# A nanobody against the sheet face of ribosomal protein bS6

The nanobody covers a face of β-strands and an adjoining loop on small ribosomal subunit protein bS6 from Actinomycetota. This surface mixes nonpolar and aromatic side chains with charged ones.

Target sequence: MRHYELMVILDPSLDERTVAPSLENFLNVIRNDGGSVEKVDVWGRRRLAYEIDKQAEGIYVVLDLNSEPASVKELDRQLNLNETVLRTKVLRRVVEPRKAARVARAAAKAKNRPEASV

Starting nanobody: QVQLVESGGGVVQPGRSLRLSCAASGFTARFSEMGWYRQAPGKQRELVASIWIGNGDTNYADSVKGRFTISRDNSKNTMYLQMNSLKPEDTAVYYCAKILILPGGDEMYWGQGTQVTVSS

A model of the two together, with the target as the first chain:
């Protein structure tokens, strides 16, 4: 099992509240192979940096997956057959050992944040 | 702050080749894409080629497919555009661009551009 991030951009005419439920059948590709869906993160509707299929907007969803490579490839294939999916991008997540956390901790320490009651 | 610096433009004869470079520095994101856009005089800026930073997926405008190749050297944070079989129609200012796809919205950054002129 490997960690993947999958970005999905959906047709802007969809209701953002129904986006996560509408993906559930697709995500069973991962679950049926013993993988897991760690997060479904709906970022929402926003302007695209460039037009996709004559659309200037899209609904962004980011999925955190624990999956075999073949299963995420099949999920990606099935999503791209769906007319409401404008674009997908699969990334294999390589977790840097706490590099981002180290930078955040260093920045917080340097700011020397004050007490609220002072 | 994302900074992009293009180089490698010039004047060449039809059928010749050029290689553009874009050195990138500054902030990056989990989901980001770099690309080359071009703008000829009196025309709109158009996408030429793009590359997805995470997995290396590429896209090309139909007018350049088979002639242009986008690539990236991860170790140098540098993107390239190999332009073969150049035509007068390829004459334009070429811009490097980077798109950061963030939870709060997309951020797009541009270089200053490099001139490519294809003429006899």
């Amino acid at each position: 099992m490997r960690h993947y991030e999958l970005m999905v951009i959906l047709d802007p005419s969809l209701d953002e509240r129904t986006v996560a439920p509408s993906l559930e059948n697709f995500l069973n590709v991962i679950r049926n192979d013993g993988g897991s869906v760690e997060k479904v993160d709906v970022w929402g509707r926003r302007r695209l940096a460039y037009e996709i299929d004559k659309q200037a907007e899209g609904i962004y969803v980011v999925l955190d997956l624990n999956s075999e490579p073949a299963s995420v490839k099949e999920l990606d294939r099935q999503l791209n057959l769906n007319e409401t999916v404008l674009r997908t991008k699969v990334l294999r997540r390589v977790v840097e050992p706490r590099k981002a956390a180290r930078v955040a901790r260093a920045a917080a320490k340097a700011k020397n944040r004050p007490e609220a009651s002072v | 702050q994302v900074q992009l610096v293009e180089s490698g433009g010039g004047v060449v004869q039809p059928g010749r080749s050029l290689r553009l470079s874009c050195a990138a520095s500054g902030f990056t994101a989990r989901f980001s894409e770099m690309g080359w856009y071009r703008q000829a005089p009196g025309k709109q800026r158009e996408l030429v080629a793009s590359i997805w930073i995470g997995n290396g997926d590429t896209n090309y405008a139909d007018s350049v497919k088979g002639r242009f190749t986008i690539s990236r050297d991860n170790s140098k944070n540098t993107m390239y555009l190999q332009m073969n079989s150049l035509k007068p129609e390829d004459t334009a200012v070429y811009y490097c661009a980077k798109i950061l796809i963030l939870p709060g919205g997309d951020e797009m950054y541009w270089g200053q551009g490099t001139q490519v002129t294809v003429s006899s």

Every structure and binding outcome here is computed, and none is measured. Each step makes replacements in the template, meaning the best design so far. Residues are numbered sequentially along each chain, without an antibody numbering scheme.

## CDR1 and the surrounding contacts

Q: Binder Asp57 in CDR2 forms a salt bridge with target Lys89, and Met108 in CDR3 grazes target Ala49. Which way does binding move with Asp57Ser and Met108Tyr?

A: Downward: predicted binding deteriorates, and the template stays. No reliable pose emerges. Either the lost charge or the bulkier ring could be responsible.

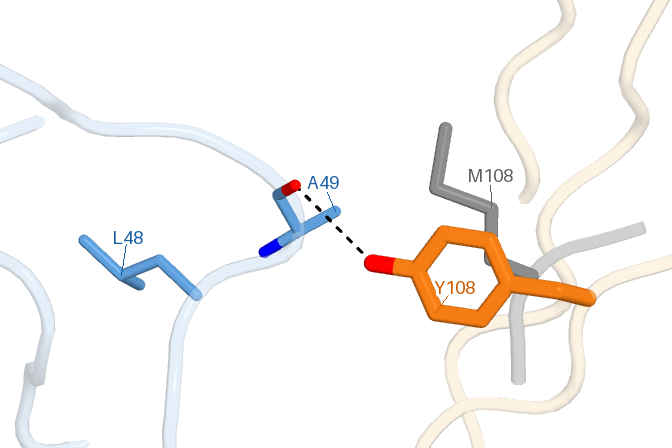
Met108Tyr near target Leu48 and Ala49, with the old side chain gray, the new one orange and target residues blue. These views use one predicted model apiece and draw its polar contacts as dashes; the text goes by what most predictions agree on, which may be fewer bonds.

Q: Phe31 in CDR1 rests on target Met7, Val62 and Leu91. With Phe31Val, would the binder hold on more firmly?

A: No, less firmly, the prediction says. Its placement is uncertain, but valine may be too short to span this nonpolar patch.

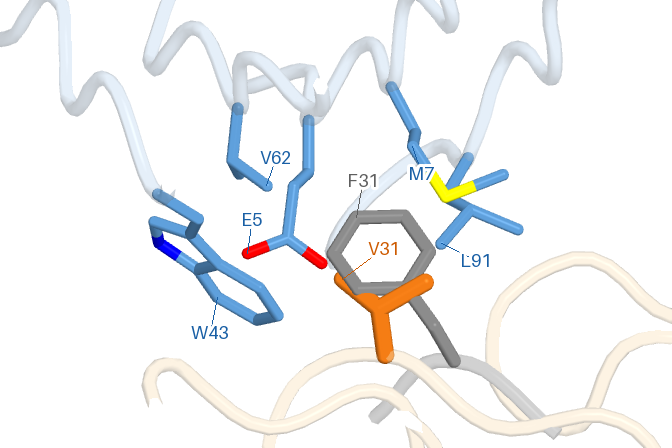
Phe31Val among target Met7, Val62 and Leu91.

Q: Does Phe31Met, replacing the same ring on that patch, do anything to binding?

A: Not really: it is predicted to be neutral, and Phe31 stays. Methionine meets target Trp43, Val62 and Leu91, while binder Trp52 also reaches Leu91. A long nonpolar chain apparently can stand in for the ring.

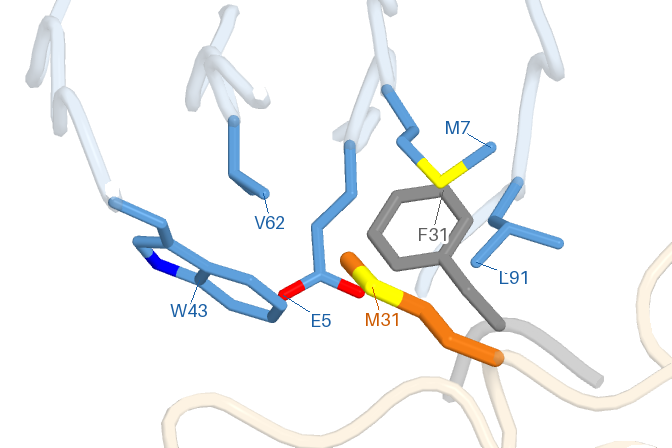
Phe31Met among target Met7, Trp43, Val62 and Leu91.

Q: Arg30 in CDR1 makes a salt bridge with target Glu5. Pro103 in CDR3 lies against target Trp43, and its backbone hydrogen-bonds to target Arg46. Would skipping Arg30His with Pro103Leu mean missing a better binder?

A: No, computed binding declines, with no dependable pose. Losing the charge pair or proline's stiffening of the loop could explain it.

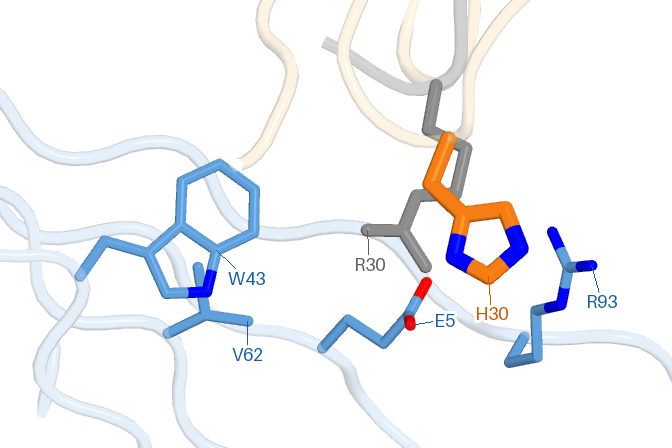
Arg30His near target Glu5, Trp43, Val62 and Arg93.

Q: Would Arg30Asn alone, at that salt bridge to target Glu5, hurt the binder's grip?

A: No, binding is expected to hold steady, and the template is unchanged. Asparagine hydrogen-bonds to Glu5, though binder Glu33 loses its salt bridge to target Arg87. A neutral polar partner for Glu5 seems sufficient.

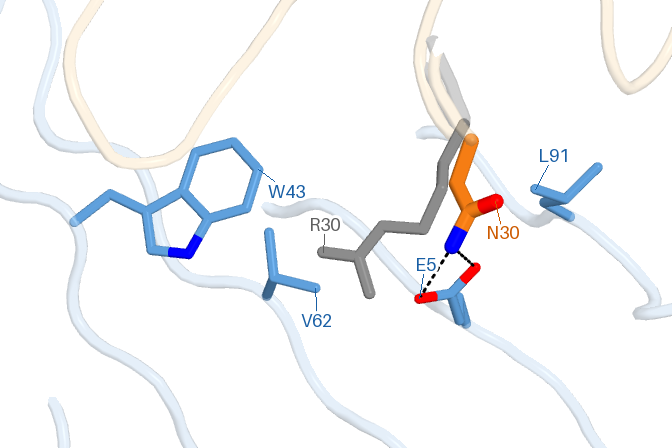
Arg30Asn near target Glu5, Trp43, Val62 and Leu91.

## CDR3 and the target's loop

Q: In CDR3, Ile101 touches target Met7 and Tyr60, and the Leu102 backbone hydrogen-bonds to target Arg46. Which way does binding move with Ile101Tyr and Leu102Ile?

A: Upward: predicted binding improves greatly, and this becomes the template. The pose shifts, yet both positions keep their partners. Tyrosine's broad ring may fit Met7 and Tyr60 better, although this step cannot separate the two replacements.

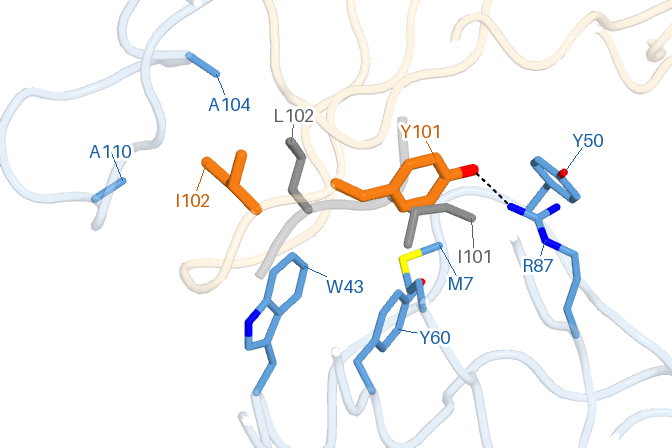
Ile101Tyr and Leu102Ile with target Met7, Trp43, Tyr50 and Tyr60.

Q: Glu33 in CDR1 leans on and hydrogen-bonds to target Tyr50, and pairs with target Arg87. Would Glu33Arg give a firmer hold?

A: No, the modelled hold is far less firm. Arginine puts positive charge beside Arg87, the pose shifts, and binder Ile99 leaves target Ala49 and Tyr50. Repulsion is the likely cause.

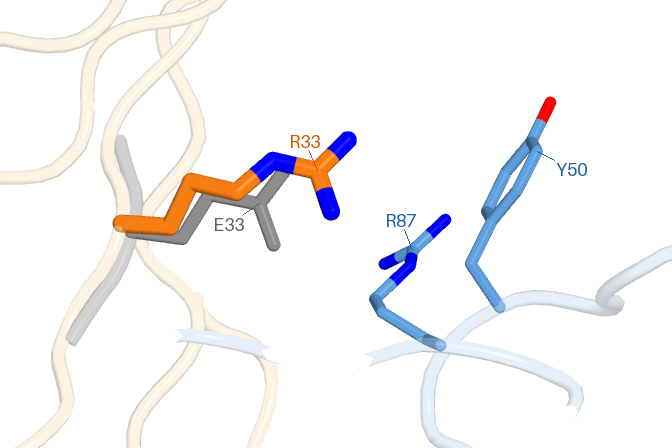
Glu33Arg beside target Tyr50 and Arg87.

Q: Binder Tyr101 sits on target Met7 and Tyr60. Asp106 in CDR3 pairs with target Arg46, and touches and hydrogen-bonds to target Tyr60 and Ala49, the latter at its backbone. Do Tyr101Phe and Asp106Ile together affect binding?

A: Yes, they weaken predicted binding sharply, leaving no trustworthy pose. Isoleucine's side chain cannot make aspartate's polar bonds, a plausible cause, though the lost tyrosine hydroxyl may contribute.

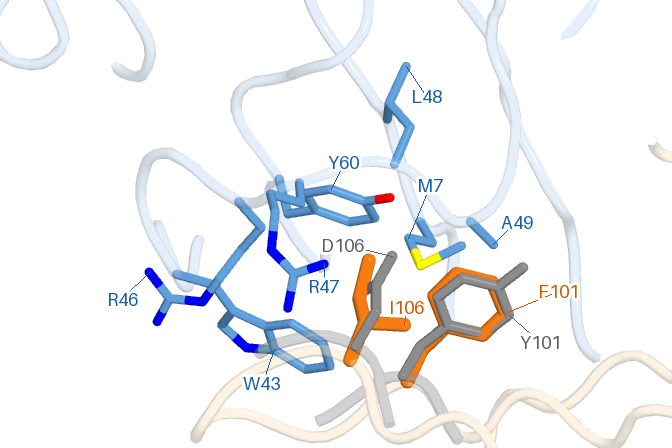
Asp106Ile and Tyr101Phe with target Met7, Arg46, Ala49 and Tyr60.

Q: Asp106Asn replaces that same partner of target Arg46, Ala49 and Tyr60. Would skipping it mean missing a better binder?

A: Yes, it is predicted to bind better and becomes the template. In a shifted pose, asparagine lies against target Arg46 and hydrogen-bonds to it, to Tyr60 and to the Arg47 backbone. In the binder's framework, Tyr37 now bonds to the backbone of target Ala49 and Leu47 meets target Tyr50, while binder Met108 settles on Ala49. This wider network probably outweighs the lost salt bridge.

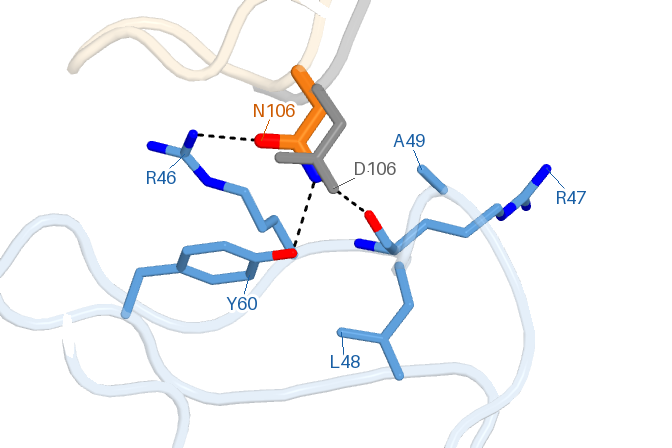
Asp106Asn with target Arg46, Arg47, Ala49 and Tyr60.

Q: Binder Tyr101 covers target Met7 and Tyr60, and binder Ile102 bonds through its backbone to target Arg46. Would Tyr101Phe with Ile102Gly hurt the grip?

A: Yes, computed binding weakens. Those contacts persist, but binder Tyr37 and Asn106 lose their bonds to the target backbone, and binder Ile99 leaves target Tyr50. The missing hydroxyl or a looser loop may unsettle these neighbours.

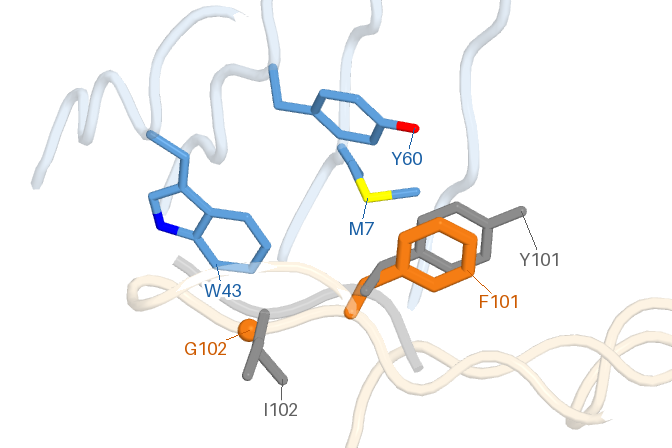
Tyr101Phe and Ile102Gly near target Met7, Trp43 and Tyr60, with the old binder laid onto the new pose.

## CDR2 and the strand carrying target Lys89

Q: Binder Asp57 pairs with target Lys89, and Gly105 in CDR3 only brushes target Arg46. Which way does binding move with Asp57Phe and Gly105Phe?

A: Downward: modelled binding deteriorates. Phe57 rests against Lys89, and the Phe105 backbone bonds to Arg46, while binder Pro103 loses its own bond there. The new contacts seemingly fail to repay those given up.

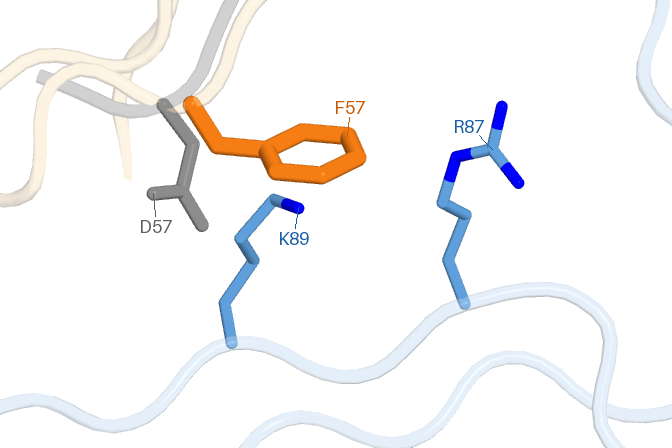
Asp57Phe beside target Arg87 and Lys89.

Q: In CDR2, Trp52 lies on target Met7 and Lys89, and Asn59 skims target Tyr50 and Arg87. With Trp52Lys and Asn59His, would the binder hold more firmly?

A: No, far less firmly by prediction, and without a credible pose. Trading a ring for a positive charge near Lys89 is a likely cause, though histidine's part is unknown.

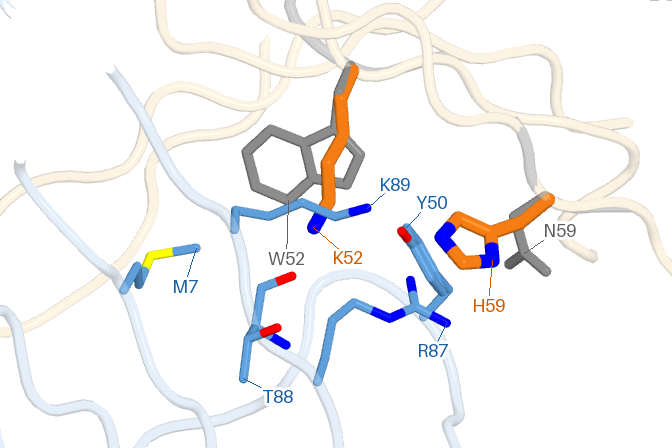
Trp52Lys and Asn59His near target Met7, Tyr50, Arg87 and Lys89, with the variant laid onto the earlier pose.

Q: Binder Phe31 now touches target Glu5, Met7, Val62, Lys89 and Leu91, sharing Met7 and Lys89 with binder Trp52. Do Phe31Met and Trp52Arg together change binding?

A: Yes, predicted binding weakens greatly, and the binder cannot be placed reliably. Because Phe31Met is neutral on an earlier template, suspicion falls on arginine, another positive charge near Lys89.

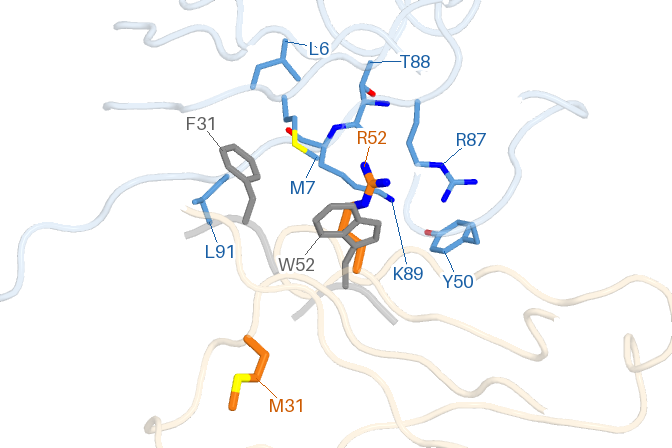
Phe31Met and Trp52Arg near target Met7, Lys89 and Leu91, with the variant laid onto the earlier pose.

Q: Asp57Glu lengthens the binder acid that pairs with target Lys89. Would leaving it out mean missing a better binder?

A: No, it is expected to bind about the same, so Asp57 stays. Glutamate keeps the salt bridge, suggesting that charge matters more than length here.

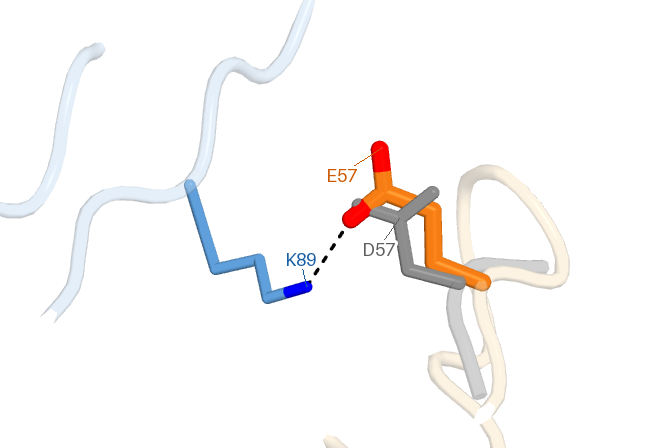
Asp57Glu beside target Lys89.

## Packing around target Met7 and Ala49

Q: Binder Tyr101 still meets target Met7 and Tyr60, with the Ile102 backbone bonded to target Arg46. Would Tyr101Ile with Ile102Gly hurt the grip?

A: Yes, computed binding weakens severely. Both positions keep their partners, and binder Ile101 and Phe31 reach target Trp43, but the pose shifts and binder Ile99 leaves target Ala49 and Tyr50. Phenylalanine costs less alongside the same glycine, so a ring at 101 probably helps seat the loop.

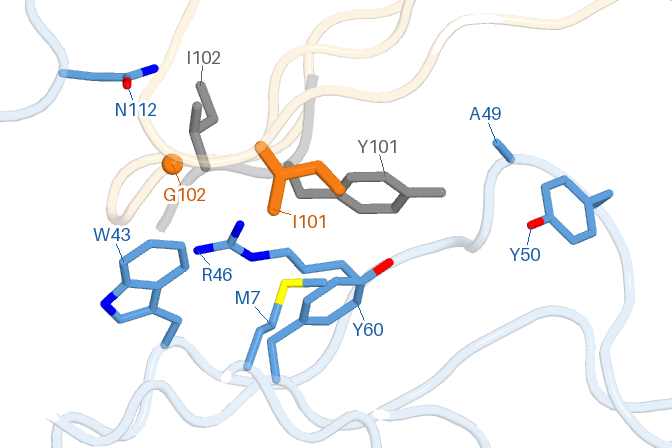
Tyr101Ile and Ile102Gly with target Met7, Trp43, Arg46 and Tyr60.

Q: Binder Met108 rests on target Ala49. Which way does binding move with Met108Asn?

A: Downward: predicted binding deteriorates steeply. Asparagine finds no lasting partner. Binder Phe31 gains target Leu6, but binder Tyr37 loses its bond to Ala49 and binder Ile99 leaves target Tyr50. Methionine's nonpolar reach appears to support the contacts around this target loop.

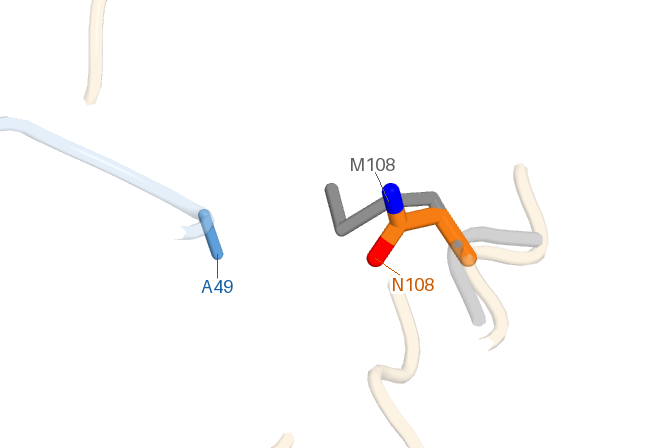
Met108Asn beside target Ala49.

Q: Binder Trp52 presses on target Met7 and Lys89, and the Ile102 backbone bonds to target Arg46. Would Trp52Phe with Ile102Gly give a firmer hold?

A: Yes, the modelled hold is firmer, and both enter the template. Phe52 keeps tryptophan's partners and adds target Leu91, while glycine retains the backbone bond. Binder Arg30 gains a salt bridge to target Asp64, and binder Phe31 adds target Leu6 and Trp43. The smaller ring may let the binder sit closer, but neither replacement is tested alone.

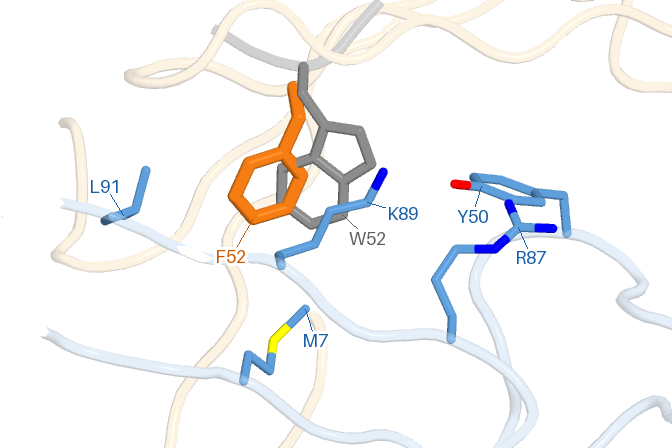
Trp52Phe among target Met7, Lys89 and Leu91.

## The whole interface

The best design carries Trp52Phe, Ile101Tyr, Leu102Gly and Asp106Asn relative to the start. It ranks far above the start, with a confidently predicted interface.

Final nanobody: QVQLVESGGGVVQPGRSLRLSCAASGFTARFSEMGWYRQAPGKQRELVASIFIGNGDTNYADSVKGRFTISRDNSKNTMYLQMNSLKPEDTAVYYCAKILYGPGGNEMYWGQGTQVTVSS

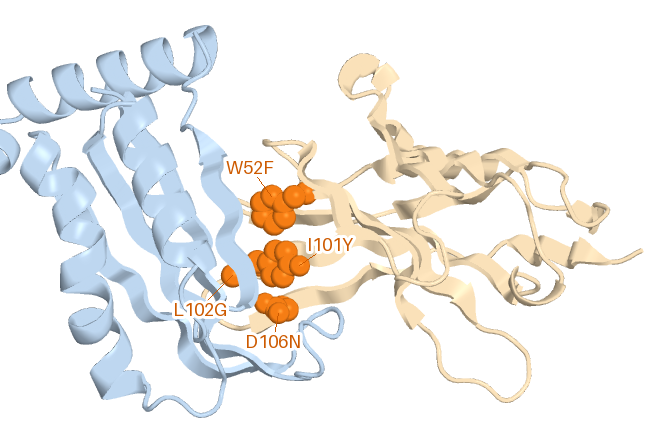
The final complex, with the target pale blue, the binder pale orange and side chains that differ from the start as orange spheres.

On the sheet around target Met7, the predictions favor large, mostly nonpolar side chains: phenylalanine or methionine at binder position 31, an aromatic ring at 52 and tyrosine at 101. Around them, they favor acids at binder positions 33 and 57, near target Arg87 and Lys89, and arginine or asparagine at 30 for target Glu5.

Along target Arg46 to Tyr50, they favor asparagine at binder position 106 and methionine at 108, supported by binder Tyr37, Leu47 and Ile99. Binder positions 102 and 103 hold Arg46 through their backbones, a bond that 102 makes even as glycine.

The predictions argue against a short side chain at binder position 31, a positive charge at 33 and a small polar residue at 108. Less certainly, since the evidence comes from paired replacements, they also disfavor a positive charge at 52, losing the acid at 57 or the ring at 101, and a nonpolar residue at 106.